# Side-chain preferences of a minibinder against a DUF1840 protein

The target was a DUF1840 domain-containing protein from Alcaligenaceae, possibly one domain of it: MLVVFHSKAAAEVLMFKEHALPILKAAGKPYTDSMPDRGVITRDQLAQAIAGIENAISANPDSAIPFDNDQNDSKEHPVSQAVSFRRRAWPLLAMLKLSRDEDADVLWEPAPTTW

The starting design was an 86-residue minibinder: DDEDEEEEAELEMLFQMVIQQAEIAYDYLEEAADNLSDEEVKYYRNMIKIIMRFANRNRDKLSKANYFNLLDILQAIIDYLKKKAQ

Folding the sequences together gives this model.
Amino acid sequence: MLVVFHSKAAAEVLMFKEHALPILKAAGKPYTDSMPDRGVITRDQLAQAIAGIENAISANPDSAIPFDNDQNDSKEHPVSQAVSFRRRAWPLLAMLKLSRDEDADVLWEPAPTTW
Amino acid sequence: DDEDEEEEAELEMLFQMVIQQAEIAYDYLEEAADNLSDEEVKYYRNMIKIIMRFANRNRDKLSKANYFNLLDILQAIIDYLKKKAQ
């Protein structure tokens, strides 16, 4: 399932819901195994969200294994998982920073079939 | 300036790559269709369509990082559909 993040301060960000979950957990959301289809990171929460995501990226440098979730019997490399988290998080992190600078909320919802 | 023109050319190339990868994803979906339920075929067709419409809607607003994000999403879809087509 694809979700879209919105802010009046930045271009929209499209993401798999399953990739958004670990990013939102790093941002301080109380989610464990699932997240709602729609929600908000309010302007008051942006500083915490930014710091949490940046800390998660720093804890998982490009050459290190992150909070690993490779299920693998499939022989995936842990290094590619670390790179995938940082790479996946970067567009949303940029949106959060722009939204902090503009004092704007960030919202997400299911990606609409008609735009 | 030359840097601005190079960046615009890179962004245009990345946009065209998103469209090309979406077309490839449709081709793999057609190949995989016999191994998918009608609901799965509809689901993946709609996802590829959402990505193309998102890219078109946001063409003038997307950074290189935004385009790479779209390419990563499409590659995940392509990899799944390739596996199902085998």
């Amino acid at each position: 399932m694809l979700v879209v993040f919105h802010s009046k301060a930045a271009a929209e960000v499209l993401m798999f819901k399953e990739h958004a979950l670990p990013i939102l957990k790093a941002a301080g959301k109380p989610y464990t195994d699932s997240m709602p289809d729609r929600g908000v990171i309010t302007r008051d929460q942006l500083a915490q969200a930014i710091a949490g995501i940046e800390n998660a990226i720093s804890a998982n440098p490009d050459s290190a294994i992150p909070f690993d979730n490779d299920q693998n019997d499939s022989k995936e490399h842990p290094v590619s998982q670390a790179v995938s988290f940082r790479r996946r998080a970067w567009p949303l992190l940029a949106m959060l920073k722009l939204s902090r600078d503009e004092d704007a909320d960030v919202l997400w919802e299911p990606a609409p079939t008609t735009w | 300036d030359d840097e601005d023109e190079e960046e615009e050319a890179e962004l245009e190339m990345l946009f065209q790559m998103v469209i090309q990868q979406a077309e490839i994803a449709y081709d793999y979906l057609e190949e995989a269709a016999d191994n998918l339920s009608d609901e799965e075929v509809k689901y993946y067709r709609n996802m590829i369509k959402i990505i193309m419409r998102f890219a078109n809607r946001n063409r003038d607003k997307l950074s290189k990082a935004n385009y790479f994000n779209l390419l990563d999403i499409l590659q995940a879809i392509i990899d799944y559909l390739k596996k199902k087509a085998q």

The site combined the target's strand residues L2, V13, L14 and F16 with the nearby E12, a helix bearing R87 and P91, and a C-terminal loop ending in W115. The binder faced it with helices 2 and 3. All structures and outcomes were computed, not measured by experiment.

Each candidate was made from, and compared with, the best design so far, called the incumbent. Below, residues belong to the binder unless attributed to the target.

## Helix 2 and the target's C-terminal loop

The first candidate carried R53→P. R53 hydrogen-bonded to the backbone of target T113 and packed against target W115. The variant's interaction was predicted to keep about the strength of the incumbent's. Proline retained the tryptophan contact without the hydrogen bond, while N46 reached target T113 and other contacts shifted, so that bond appeared dispensable. The starting design remained the incumbent.

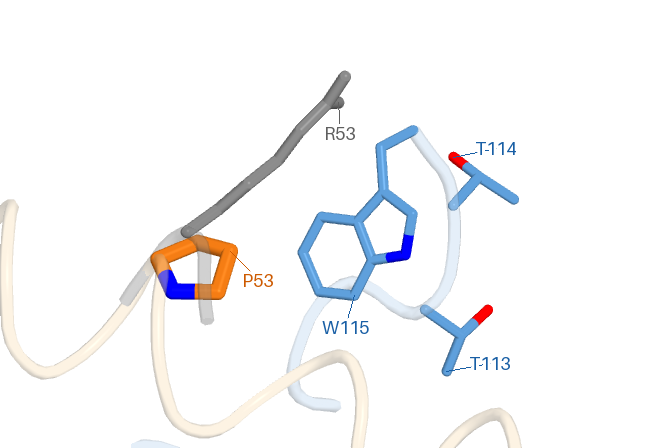
R53→P beside target T113, T114 and W115, with the old side chain gray, the new one orange and target residues blue. Each close-up shows one of several predicted models, with close polar atoms joined by dashes; the text goes by what most predictions agree on, which may be fewer bonds.

The second candidate combined I50→H with N58→K. I50 lay against target L14, A111, T113 and W115, and N58 hydrogen-bonded to target E12. With these mutations, the modelled interaction was severely undermined. No reliable pose emerged. A polar histidine may have suited the largely nonpolar surroundings of position 50 poorly, but its effect could not be separated from the lysine's.

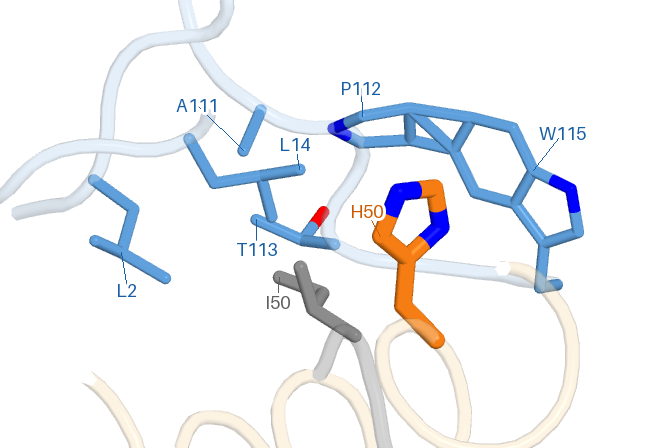
I50→H among target L2, L14, A111, P112, T113 and W115.

## Helix 3 and its approach from helix 2

L70→M and D72→H came next, in helix 3. L70 packed on target L14, and D72 formed a salt bridge with target R87. The variant was predicted to lower affinity sharply. Neither new residue held a steady contact with the target. Histidine lacks aspartate's negative charge and methionine is more flexible than leucine, so either change could have loosened the helix's hold.

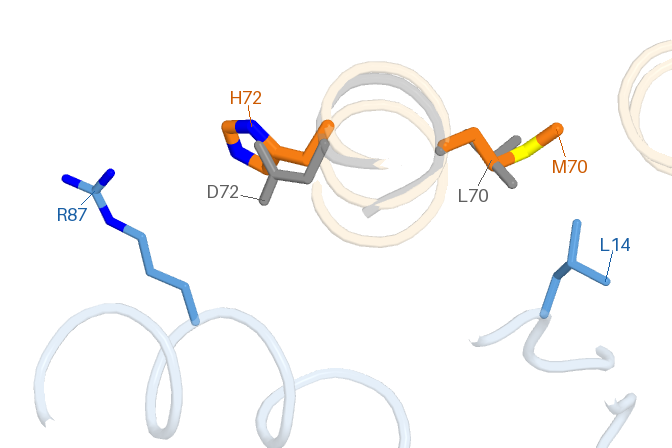
L70→M and D72→H with target L14 and R87.

K61→R, in the connecting loop, was paired with N66→V in helix 3. K61 only grazed target A11, as N66 did target A11, V13 and P91. The variant's computed interaction lost a great deal of strength against the incumbent, and the binder could not be placed with confidence. Such faint original contacts did not explain the loss.

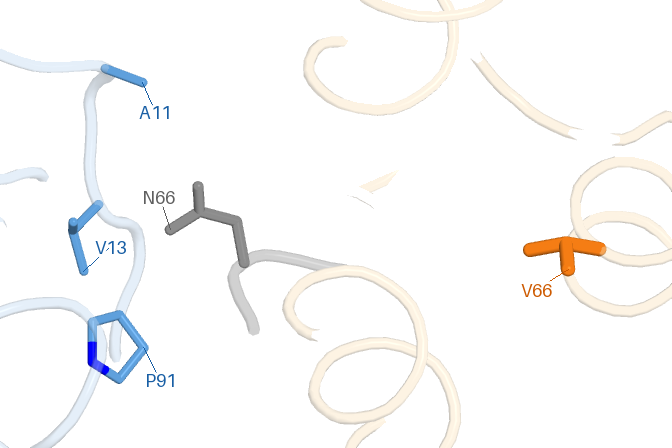
N66→V, laid onto the earlier design's pose, near target A11, V13 and P91.

Another candidate joined N58→D, at the hydrogen bond to target E12, with N66→Q at the same lightly engaged helix 3 position. Owing to this pair, the predicted interaction was greatly weakened. Q66 gained a hydrogen bond to the backbone of target E12, but D58 put a negative charge close to that glutamate. Repulsion was the likelier cause. The starting design still stood.

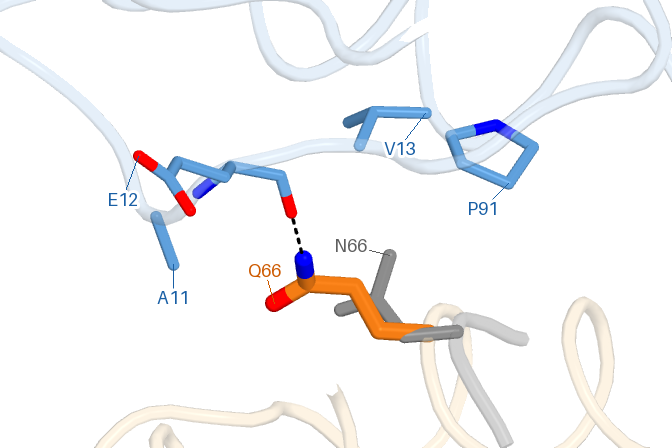
N66→Q near target A11, E12, V13 and P91.

## The target's N-terminus and strands

Y43→E replaced a helix 2 tyrosine that hydrogen-bonded to the backbone of target M1. The variant was predicted to enhance affinity and became the incumbent. E43 merely brushed that methionine, and M47 lost its contact with target F16, so the contacts did not account for the gain.

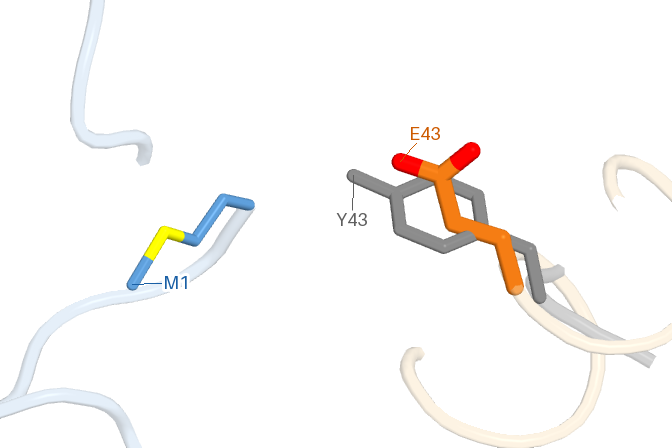
Y43→E beside target M1.

I73→M and A76→E were then introduced together in helix 3. I73 rested on target L14 and F16, and A76 on target F16. The variant's modelled interaction gained strength over the incumbent, and both mutations were carried forward. M73 additionally reached target M15, while E76 kept the phenylalanine contact and formed a salt bridge with target R88. M47 also regained target F16, and I51 shifted from target L2 to L14. Wider nonpolar coverage and the new charge pair were both plausible contributors.

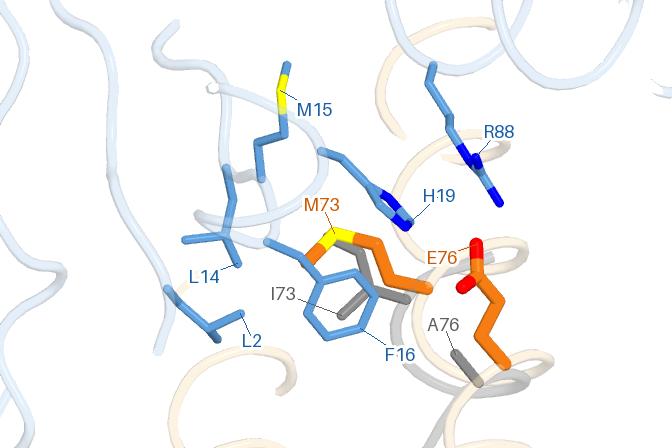
I73→M and A76→E with target L2, L14, M15, F16, H19 and R88.

The next candidate carried E43→R and I51→Q. E43 scarcely touched target M1, whereas I51 packed against target L14. With these changes, the predicted interaction was undermined, and neither was retained. R43 made no stable target contact, and Q51 still met the leucine. A polar amide was probably a poorer partner for it, although the charge reversal at position 43 might also have mattered.

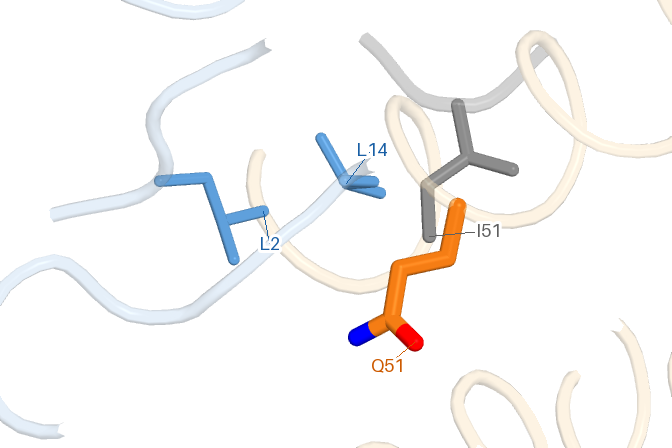
I51→Q beside target L2 and L14.

## Around target E12, L14 and P91

D1→S altered the binder's N-terminus, which had no steady target contact, and the accompanying A65→I replaced a helix 3 alanine that just reached target W90. The variant was computed to be affinity-enhancing and became the incumbent with both mutations. I65 packed on target W90 and P91, D72 regained packing against target R87, and S1 still made no lasting contact. The larger hydrophobic side chain on two rings was the likelier explanation, though it was not tested alone.

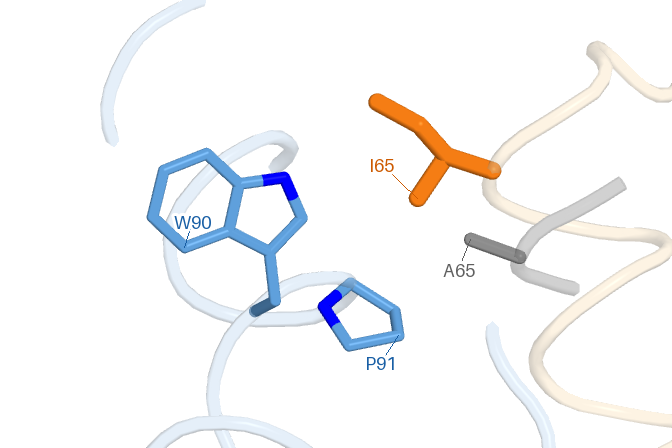
A65→I with target W90 and P91.

I51→V and N58→S shortened the residues touching target L14 and hydrogen-bonding to target E12, respectively. The variant's predicted interaction roughly matched the incumbent's, which stayed in place. Valine preserved the leucine contact, while serine barely reached the glutamate. Position 58 therefore seemed able to forgo its hydrogen bond, consistent with charge having been the difficulty with aspartate.

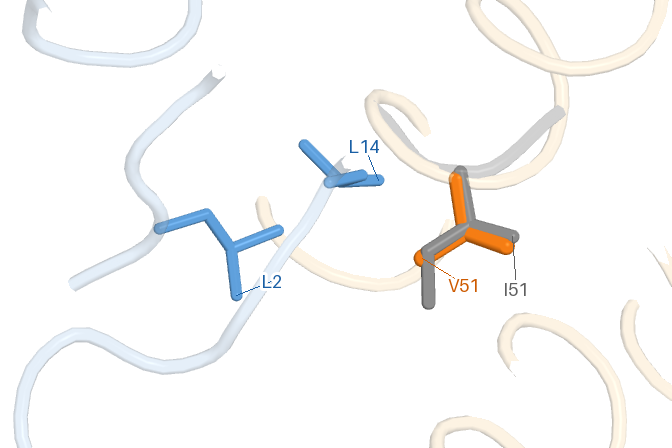
I51→V beside target L2 and L14.

N66→I was examined alone. The asparagine now skimmed target A11, E12 and V13. Because of this mutation, the modelled interaction was weakened, and the incumbent was kept. I66 packed on target P91, but I65 lost its own contact with that proline. The branched side chain may have displaced its neighbour instead of adding useful surface.

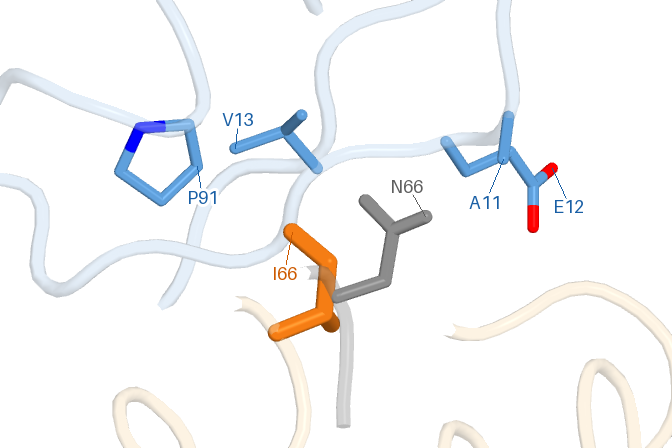
N66→I near target A11, E12, V13 and P91.

I50→F and D72→E enlarged two interface residues. I50 touched target L2, L14, A111, T113 and W115, while D72 paired with target R87. The variant was predicted to be affinity-lowering and was set aside. F50 reached target V4 and P112 but lost T113 and W115; E72 still packed on the arginine but without a salt bridge. Either loss could have been responsible, suggesting that fit mattered beyond hydrophobicity or charge.

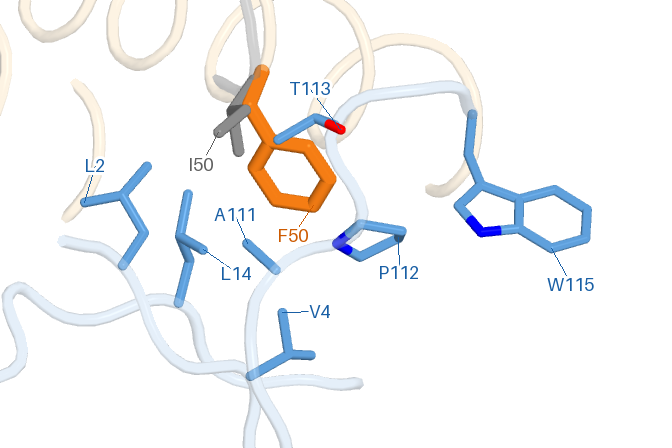
I50→F among target L2, V4, L14, A111, P112, T113 and W115.

## Along helix 3 and across to helix 2

N66→E was combined with K83→D. N66 lightly touched target A11, E12 and V13, and K83, near the binder's C-terminus, packed on target N72 and D73, forming a salt bridge with the latter. The variant's computed interaction kept about the incumbent's strength, and it was not adopted. E66 met target P91, while D83 had no steady contact. N69 lost target P91 and its hydrogen bond to the backbone of target L14, but R53 gained one to the backbone of target W115, so the changes may have offset one another.

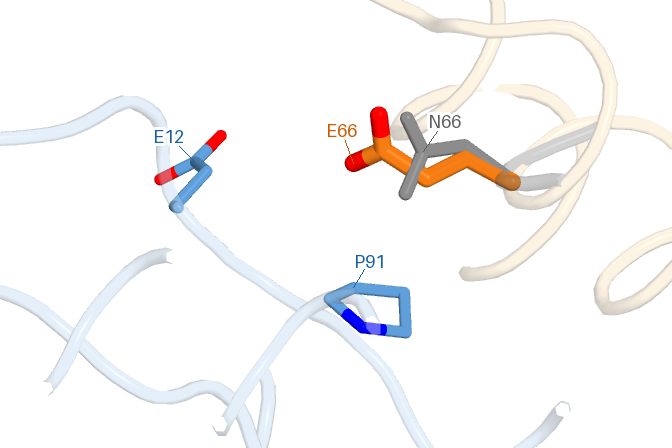
N66→E near target E12 and P91, with the old binder laid onto the new pose.

K83→N changed only the lysine that paired with target D73. The predicted interaction was essentially undisturbed, leaving the incumbent in place. N83 made no persistent target contact. The salt bridge apparently contributed little, as is common for exposed charge pairs at an interface's edge.

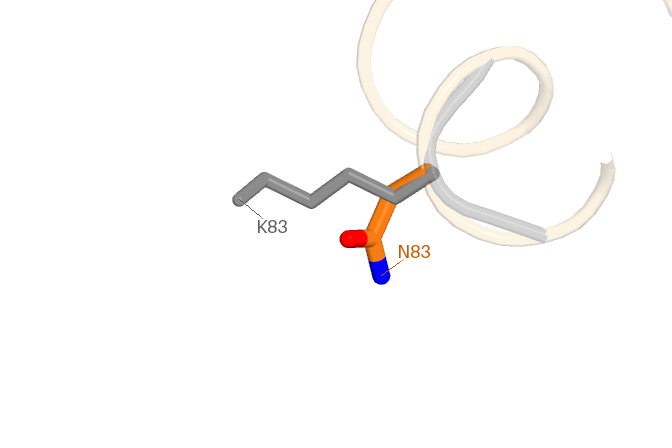
K83→N, with the old binder laid onto the new pose and no target residue close enough to be drawn.

D79→L replaced a helix 3 residue with no steady target partner. The variant was predicted to be roughly affinity-preserving and was not taken forward. L79 only grazed target S80, probably burying too little surface to matter.

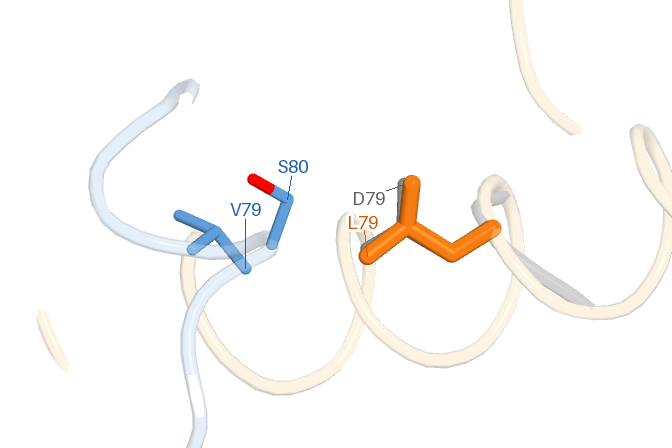
D79→L near target V79 and S80, with the old binder laid onto the new pose.

E39→K, at a helix 2 position without steady target contact, accompanied N66→Q, where asparagine brushed target A11, E12 and V13. The variant's modelled interaction held about the strength of the incumbent's, without replacing it. K39 remained unengaged, and Q66 hydrogen-bonded to the backbone of target E12 and packed on target P91. N69 lost that proline and exchanged its backbone bond to target L14 for one to target R87. Glutamine's tolerance here pointed further towards N58→D as the earlier liability, although the background differed.

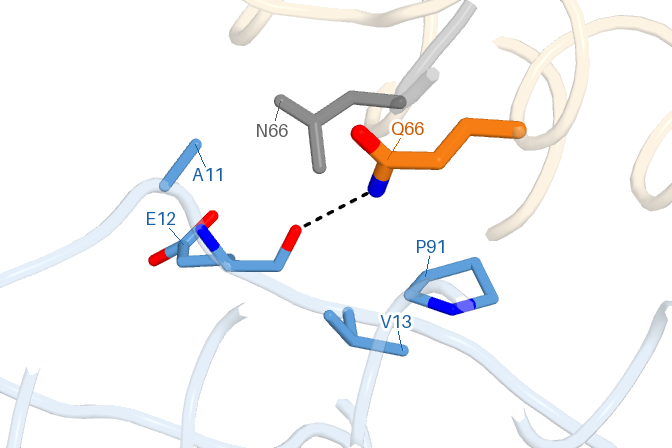
N66→Q with target A11, E12, V13 and P91.

I50→V and M73→V reduced two central side chains. I50 spanned target L2, L14, A111, T113 and W115, and M73 covered target L14, M15 and F16. With both shortened, the predicted interaction was undermined, and the incumbent stood. V50 retained only target L2 and W115, and V73 only target F16. Since I51 also shifted off target L14, poorer coverage of that leucine was a likely cause.

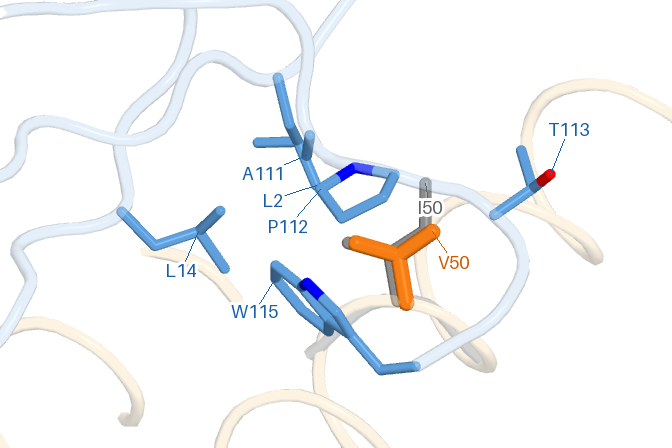
I50→V among target L2, L14, A111, P112, T113 and W115.

## The interface as a whole

The best design carried D1→S, Y43→E, A65→I, I73→M and A76→E. It had a confidently modelled interface and was predicted to bind far better than the starting design.

Its sequence was: SDEDEEEEAELEMLFQMVIQQAEIAYDYLEEAADNLSDEEVKEYRNMIKIIMRFANRNRDKLSKINYFNLLDMLQEIIDYLKKKAQ

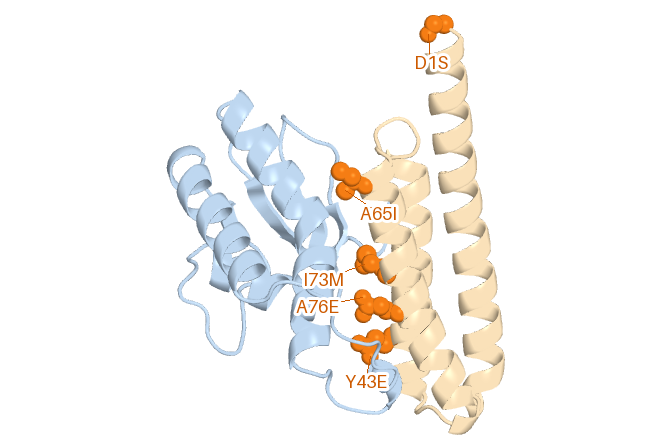
The final complex, with the target pale blue, the binder pale orange and side chains differing from the start as orange spheres.

The predictions favored a hydrophobic centre over target L2, L14 and F16, supplied by M47, I50, I51, F54, L70, M73 and I77, with I65 covering target W90 and P91. Around it, the favored design placed D72 and E76 opposite target R87 and R88, R57 and N58 opposite target E12, and N69 against the backbone of target L14. Glutamate was preferred to tyrosine at position 43, for unclear reasons. Position 66 tolerated polar residues, while positions 53, 79 and 83 accepted changes with little effect.

The predictions disfavored isoleucine at 66 and, on the less certain evidence of paired mutations, valine there, a negative charge at 58, glutamine at 51, valine at 73, and replacement of I50 or D72. Overall, they favored closely fitting nonpolar side chains on the target's strands and acidic partners for its arginines.